The binder covers a mostly helical surface of the ribosomal processing cysteine protease Prp from Anaerotruncus sp., where leucine, alanine and methionine side chains lie among polar and charged ones. The binder is a helical miniprotein of 72 residues. All structures and binding outcomes described here are computed predictions rather than measurements.

Target sequence: MITVTIEKSRIKASGHAGTAPKGQDLVCAAFTMLCHSLIESFRKLTADSFIYKIDSGSFYFECALPSGQGELLINSYIAGVQLLAASYPEYITVQA

Starting binder sequence: MFEELLFVLEGVPNPALFQHFSAFFYFLLENGYDTSEITPEVVERLKKAFDRFPDNPEIQRIRERILKKIEQ

Computed backbone of the complex, before any changes:
Amino acid sequence: MITVTIEKSRIKASGHAGTAPKGQDLVCAAFTMLCHSLIESFRKLTADSFIYKIDSGSFYFECALPSGQGELLINSYIAGVQLLAASYPEYITVQA
Amino acid sequence: MFEELLFVLEGVPNPALFQHFSAFFYFLLENGYDTSEITPEVVERLKKAFDRFPDNPEIQRIRERILKKIEQ
Repeated sequence: MITVTIEKSRIKASGHAGTAPKGQDLVCAAFTMLCHSLIESFRKLTADSFIYKIDSGSFYFECALPSGQGELLINSYIAGVQLLAASYPEYITVQA
Repeated sequence: MFEELLFVLEGVPNPALFQHFSAFFYFLLENGYDTSEITPEVVERLKKAFDRFPDNPEIQRIRERILKKIEQ
């Protein structure tokens, strides 16, 4: 189970979906790509300051003072994670 | 990065998720990420993944943009 916790502009996630052996877990791979999309979009599309850490079984992101563009990117990420959770409710949950 | 995205694109059944991830694939191409992973085999797998959504005009538009960019 992947648990995603969202508080305004702070995002934390932990766990593994457990849908397949490591390296073949589609839900974990999809979640990881949503996280990379957030990071790379913030880096390329905003001047906002943010911190993050991506590790096996964990994700952390925080942007203390997001611009309007930063807020849009965070909301886009939330929508994507909620779609993933709706598609795979046994493997990922979102706590807002 | 591109090979992980391709793995995801091959597996996700939801068109909105597919559109999101395929748009990110294009974003990486536009921003000059290393394309050494994009072999002819990767291109064929990518086409097959997009062929799962033949009647989705937004997804097919992304397909055309990606393929055009790879040919450059």

The starting binder, which cannot be placed reliably on the target, is the initial working design. Each new design is made from the working design and compared with it.

The first design changes binder phenylalanine 7 to methionine and valine 8 to isoleucine, both in helix 1. Predicted affinity decreases. Both positions stay hydrophobic, and with neither binder placed reliably, contacts cannot explain the loss.

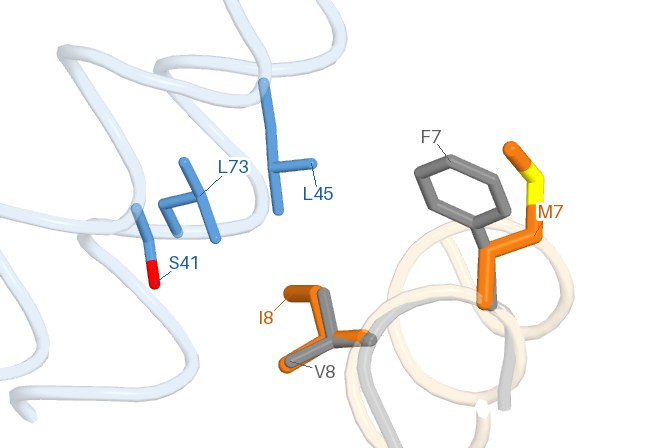
Phenylalanine 7 to methionine and valine 8 to isoleucine, with the old binder laid onto the new pose, old side chains in gray, new ones in orange and target Ser41, Leu45 and Leu73 in blue. The close-ups each come from a single predicted structure, whose polar contacts are dashed; the description keeps to bonds found in a majority of the models.

Changing leucine 5 to alanine in helix 1 and histidine 20 to asparagine in helix 2 gives a design that comes out behind in the prediction. Both side chains shrink, possibly offering less surface to bury, but the binding mode is unresolved.

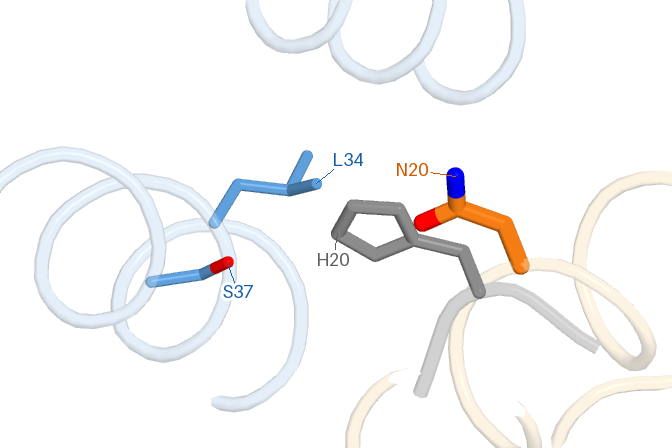
Histidine 20 to asparagine, with target Leu34 and Ser37.

With methionine 1 changed to tyrosine at the binder's tip and histidine 20 to threonine, predicted affinity is lower. Threonine's branched side chain generally suits helices poorly, although its effect cannot be separated from the tyrosine's.

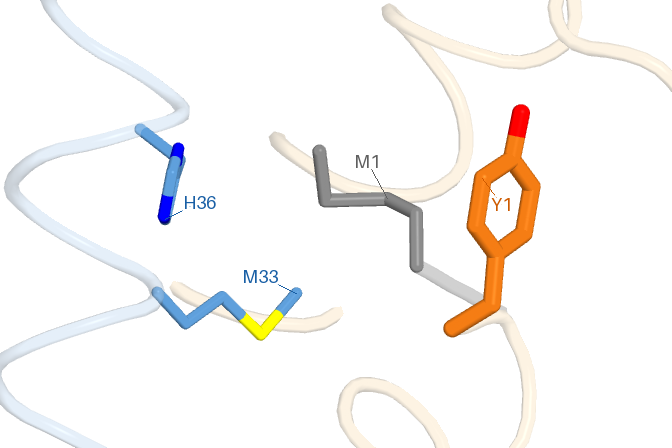
Methionine 1 to tyrosine, with target Met33 and His36.

On its own, valine 8 to alanine is expected to reduce affinity. Alanine favors helices, so lost hydrophobic bulk is a likelier cause than a weakened helix 1, though no dependable contacts confirm this.

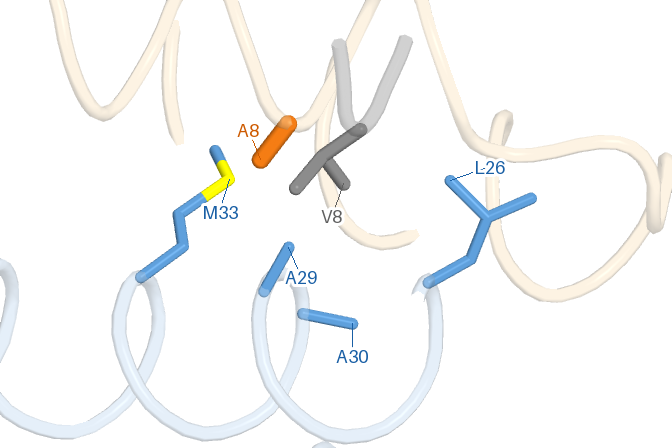
Valine 8 to alanine, with target Leu26, Ala29, Ala30 and Met33.

A design pairing asparagine 14 to aspartate, in the loop after helix 1, with phenylalanine 21 to isoleucine, in helix 2, is inferior by the score. It gains a charge and loses an aromatic ring, and its placement remains uncertain.

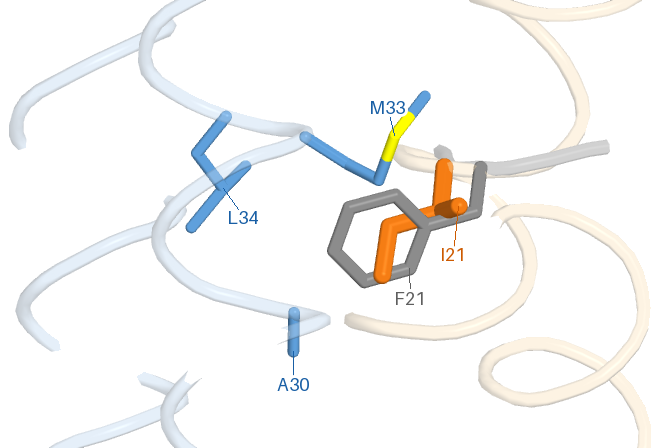
Phenylalanine 21 to isoleucine, with target Ala30, Met33 and Leu34.

When phenylalanine 7 alone is changed to alanine, predicted affinity decreases. The ring may provide useful nonpolar surface, but neither model shows reliably what it would touch.

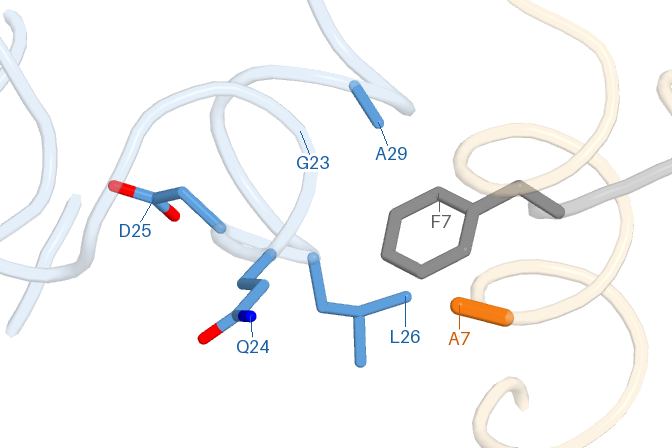
Phenylalanine 7 to alanine, with target Gln24, Asp25, Leu26 and Ala29.

Glutamate 4 to leucine, together with phenylalanine 7 to asparagine, comes out behind in the prediction. The pair moves a hydrophobic side chain about one turn along helix 1 without settling the binder on the target.

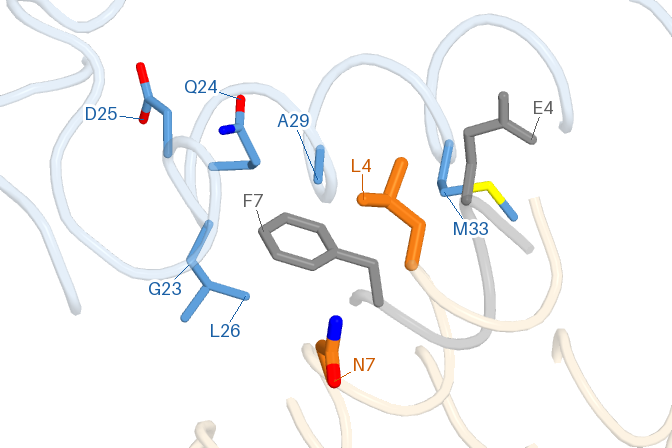
Glutamate 4 to leucine and phenylalanine 7 to asparagine, with target Asp25, Leu26, Ala29 and Met33.

Changing loop proline 13 to valine and helix 2 leucine 17 to threonine is expected to reduce affinity. The first change frees the backbone and the second trades hydrocarbon for a hydroxyl, but the complex is too uncertain to implicate either.

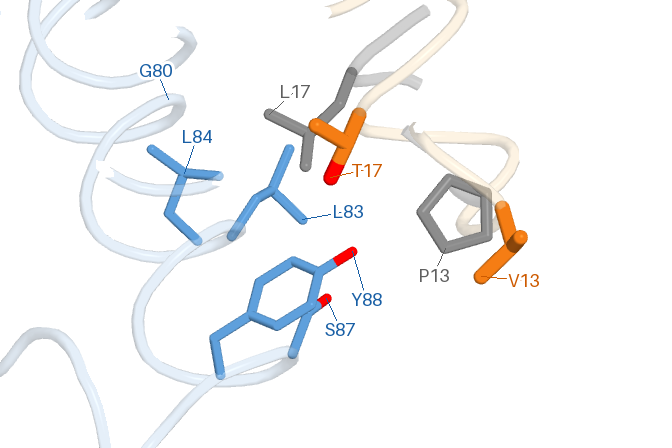
Proline 13 to valine and leucine 17 to threonine, with target Leu83, Leu84, Ser87 and Tyr88.

For leucine 5 to isoleucine combined with tyrosine 33 to phenylalanine, in the loop after helix 2, predicted affinity is lower. These conservative changes shift a branch point and remove a hydroxyl, with no trustworthy contacts to interpret. The starting sequence is still the working design.

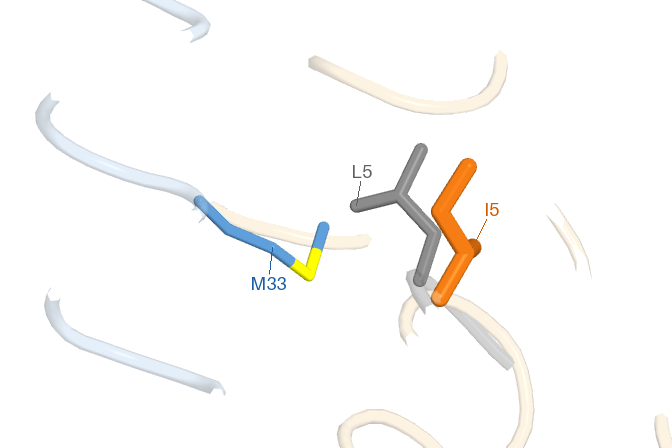
Leucine 5 to isoleucine, with target Met33.

When proline 13 alone is changed to aspartate, predicted affinity increases greatly, and this becomes the working design. The binder now takes a well-defined position on the target, yet its Asp13 makes no persistent contact there. The effect is therefore probably indirect. Aspartate can cap the start of a helix and permits backbone shapes that proline excludes, either of which might help arrange helices 1 and 2.

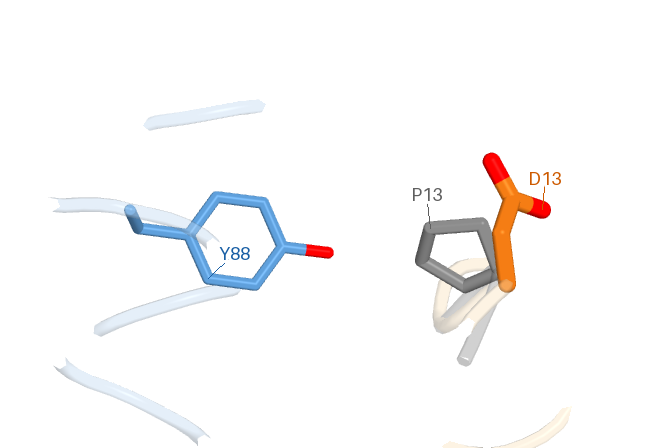
Proline 13 to aspartate, with target Tyr88.

Phenylalanine 7 to arginine with tyrosine 33 to phenylalanine comes out far behind in the prediction. In the working design, binder Phe7 rests against target Asp25, Leu26 and Ala29, while binder Tyr33 lies against target Glu40 and Lys44 and hydrogen-bonds to that glutamate. Arginine replaces a flat nonpolar ring with a flexible charged chain, and phenylalanine cannot make the hydrogen bond. Either could explain why the new design has no dependable placement.

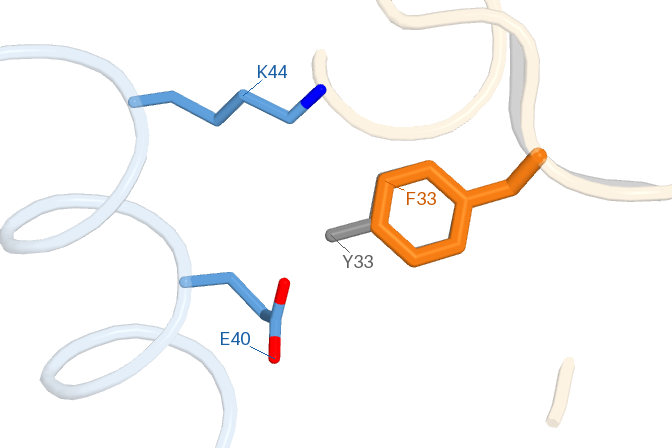
Tyrosine 33 to phenylalanine, with the variant laid onto the earlier design's pose beside target Glu40 and Lys44.

Predicted affinity is much lower after changing phenylalanine 7 to leucine and leucine 17 to valine. Beforehand, binder Leu17 meets target Leu83 and Leu84, and binder Phe7 covers the patch around target Leu26; afterwards, the binding mode is uncertain. Both replacements are hydrophobic but smaller, suggesting that reach or shape matters at one or both positions.

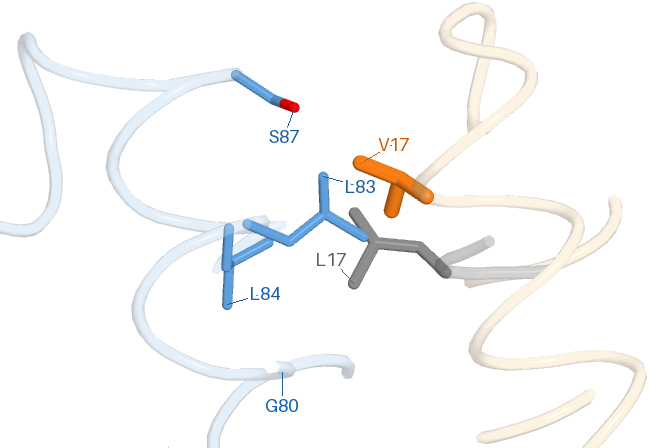
Leucine 17 to valine, with target Gly80, Leu83, Leu84 and Ser87.

Glutamate 41 to aspartate, in binder helix 3, leaves predicted affinity essentially unchanged. This fits a position where the charge is preserved and neither side chain consistently touches the target. The change is not kept.

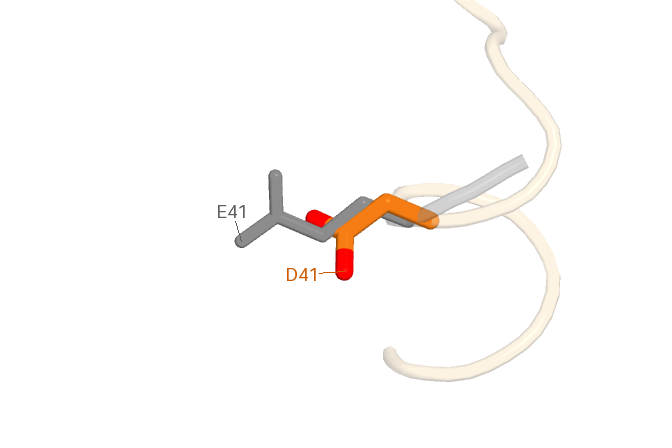
Binder glutamate 41 to aspartate, with no target residue near enough to be drawn.

A design with histidine 20 changed to tyrosine and, in helix 4, glutamate 58 to phenylalanine is superior by the score. Binder His20 touches target Leu34, whereas the tyrosine also reaches target Gly80. Glycine leaves room on a helix surface that a longer side chain can plausibly fill. Binder position 58 has no lasting target contact before or after, although an indirect contribution is possible. Both changes enter the working design.

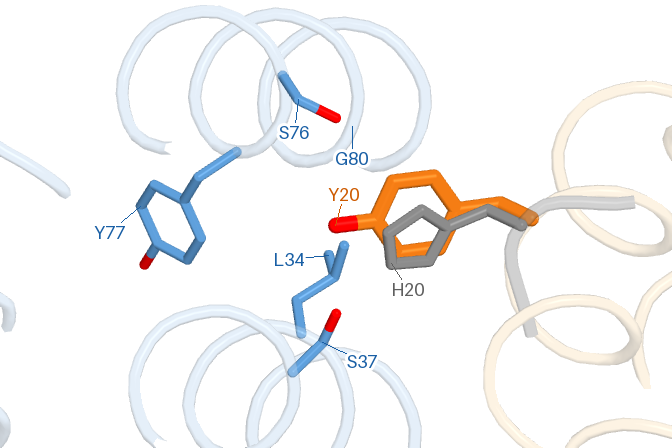
Histidine 20 to tyrosine, with target Leu34, Ser37, Ser76, Tyr77 and Gly80.

Changing leucine 5 to glutamate is expected to reduce affinity sharply. Binder Leu5 sits against target Met33, and with glutamate there the binder can no longer be placed reliably. A likely reason is the cost of stripping water from a carboxylate beside a nonpolar methionine. The leucine stays.

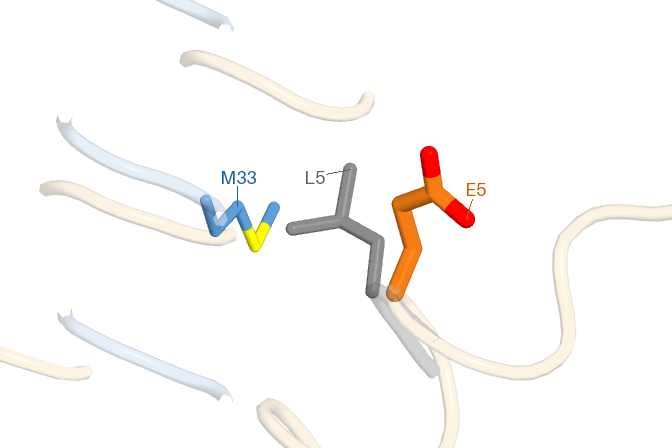
Leucine 5 to glutamate, with target Met33.

Tyrosine 20 to arginine, together with alanine 49 to serine in helix 3, comes out ahead in the prediction. Binder Arg20 keeps the tyrosine's contacts with target Leu34 and Gly80 and adds hydrogen bonds to the backbone and side chain of target Ser76. Its hydrocarbon stem seems to preserve packing while its charged tip reaches polar partners. Elsewhere, binder Phe7 gains contact with target Gln24. Neither alanine nor serine at binder position 49 steadily touches the target, so arginine is the likelier contributor, though it is not tested alone. Both changes are carried forward.

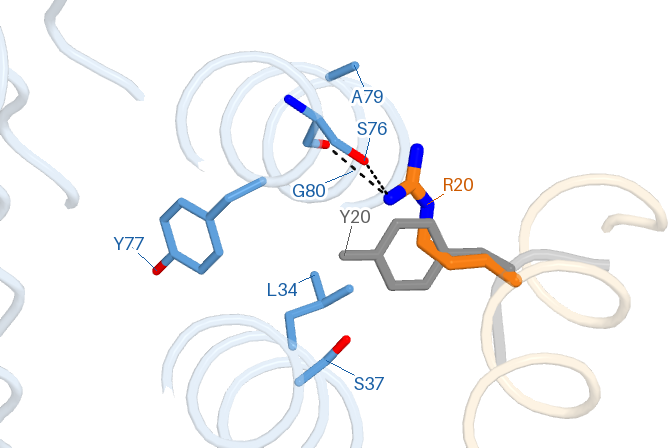
Tyrosine 20 to arginine, with target Leu34, Ser76, Ala79 and Gly80.

This design is the best overall, with a predicted affinity far higher than that of the starting binder and a confidently modelled interface. It differs from the start by carrying Asp13, Arg20, Ser49 and Phe58.

Final binder sequence: MFEELLFVLEGVDNPALFQRFSAFFYFLLENGYDTSEITPEVVERLKKSFDRFPDNPFIQRIRERILKKIEQ

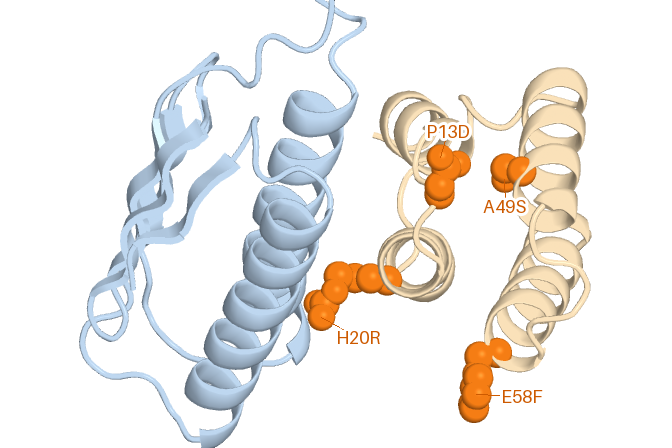
The whole final complex, with the target in pale blue, the binder in pale orange and side chains that differ from the start as orange spheres.

For this target, the predictions favor two helices that present a largely hydrophobic face, supplemented by hydrogen bonds. On binder helix 1, aromatic Phe7 covers target Gln24 to Leu26 and Ala29, and compact Val8 meets target Ala29 and Ala30. Binder Met1, Glu4 and Leu5 gather around target Met33. On helix 2, binder Leu17 supplies aliphatic bulk against target Leu83 and Leu84. Binder Phe21, Phe24 and Phe27 lay their rings along the target helix from Ala30 to Leu45, although the latter two are never varied.

Among the residues tried, the predictions favor arginine at binder position 20, long enough to cross target Leu34 and Gly80 and bond to target Ser76, and tyrosine at position 33, with a hydroxyl for target Glu40. They also favor aspartate over proline at loop position 13, where a single change gives a large predicted gain without a steady contact of its own.

The clearest thing to avoid is a negative charge at binder position 5. The predictions also disfavor trimming binder Phe7 or Val8 to alanine. Other replacements of Phe7, shortening Leu17 and removing the ring of Phe21 or the hydroxyl of Tyr33 look unfavorable too, but that evidence comes only from paired changes.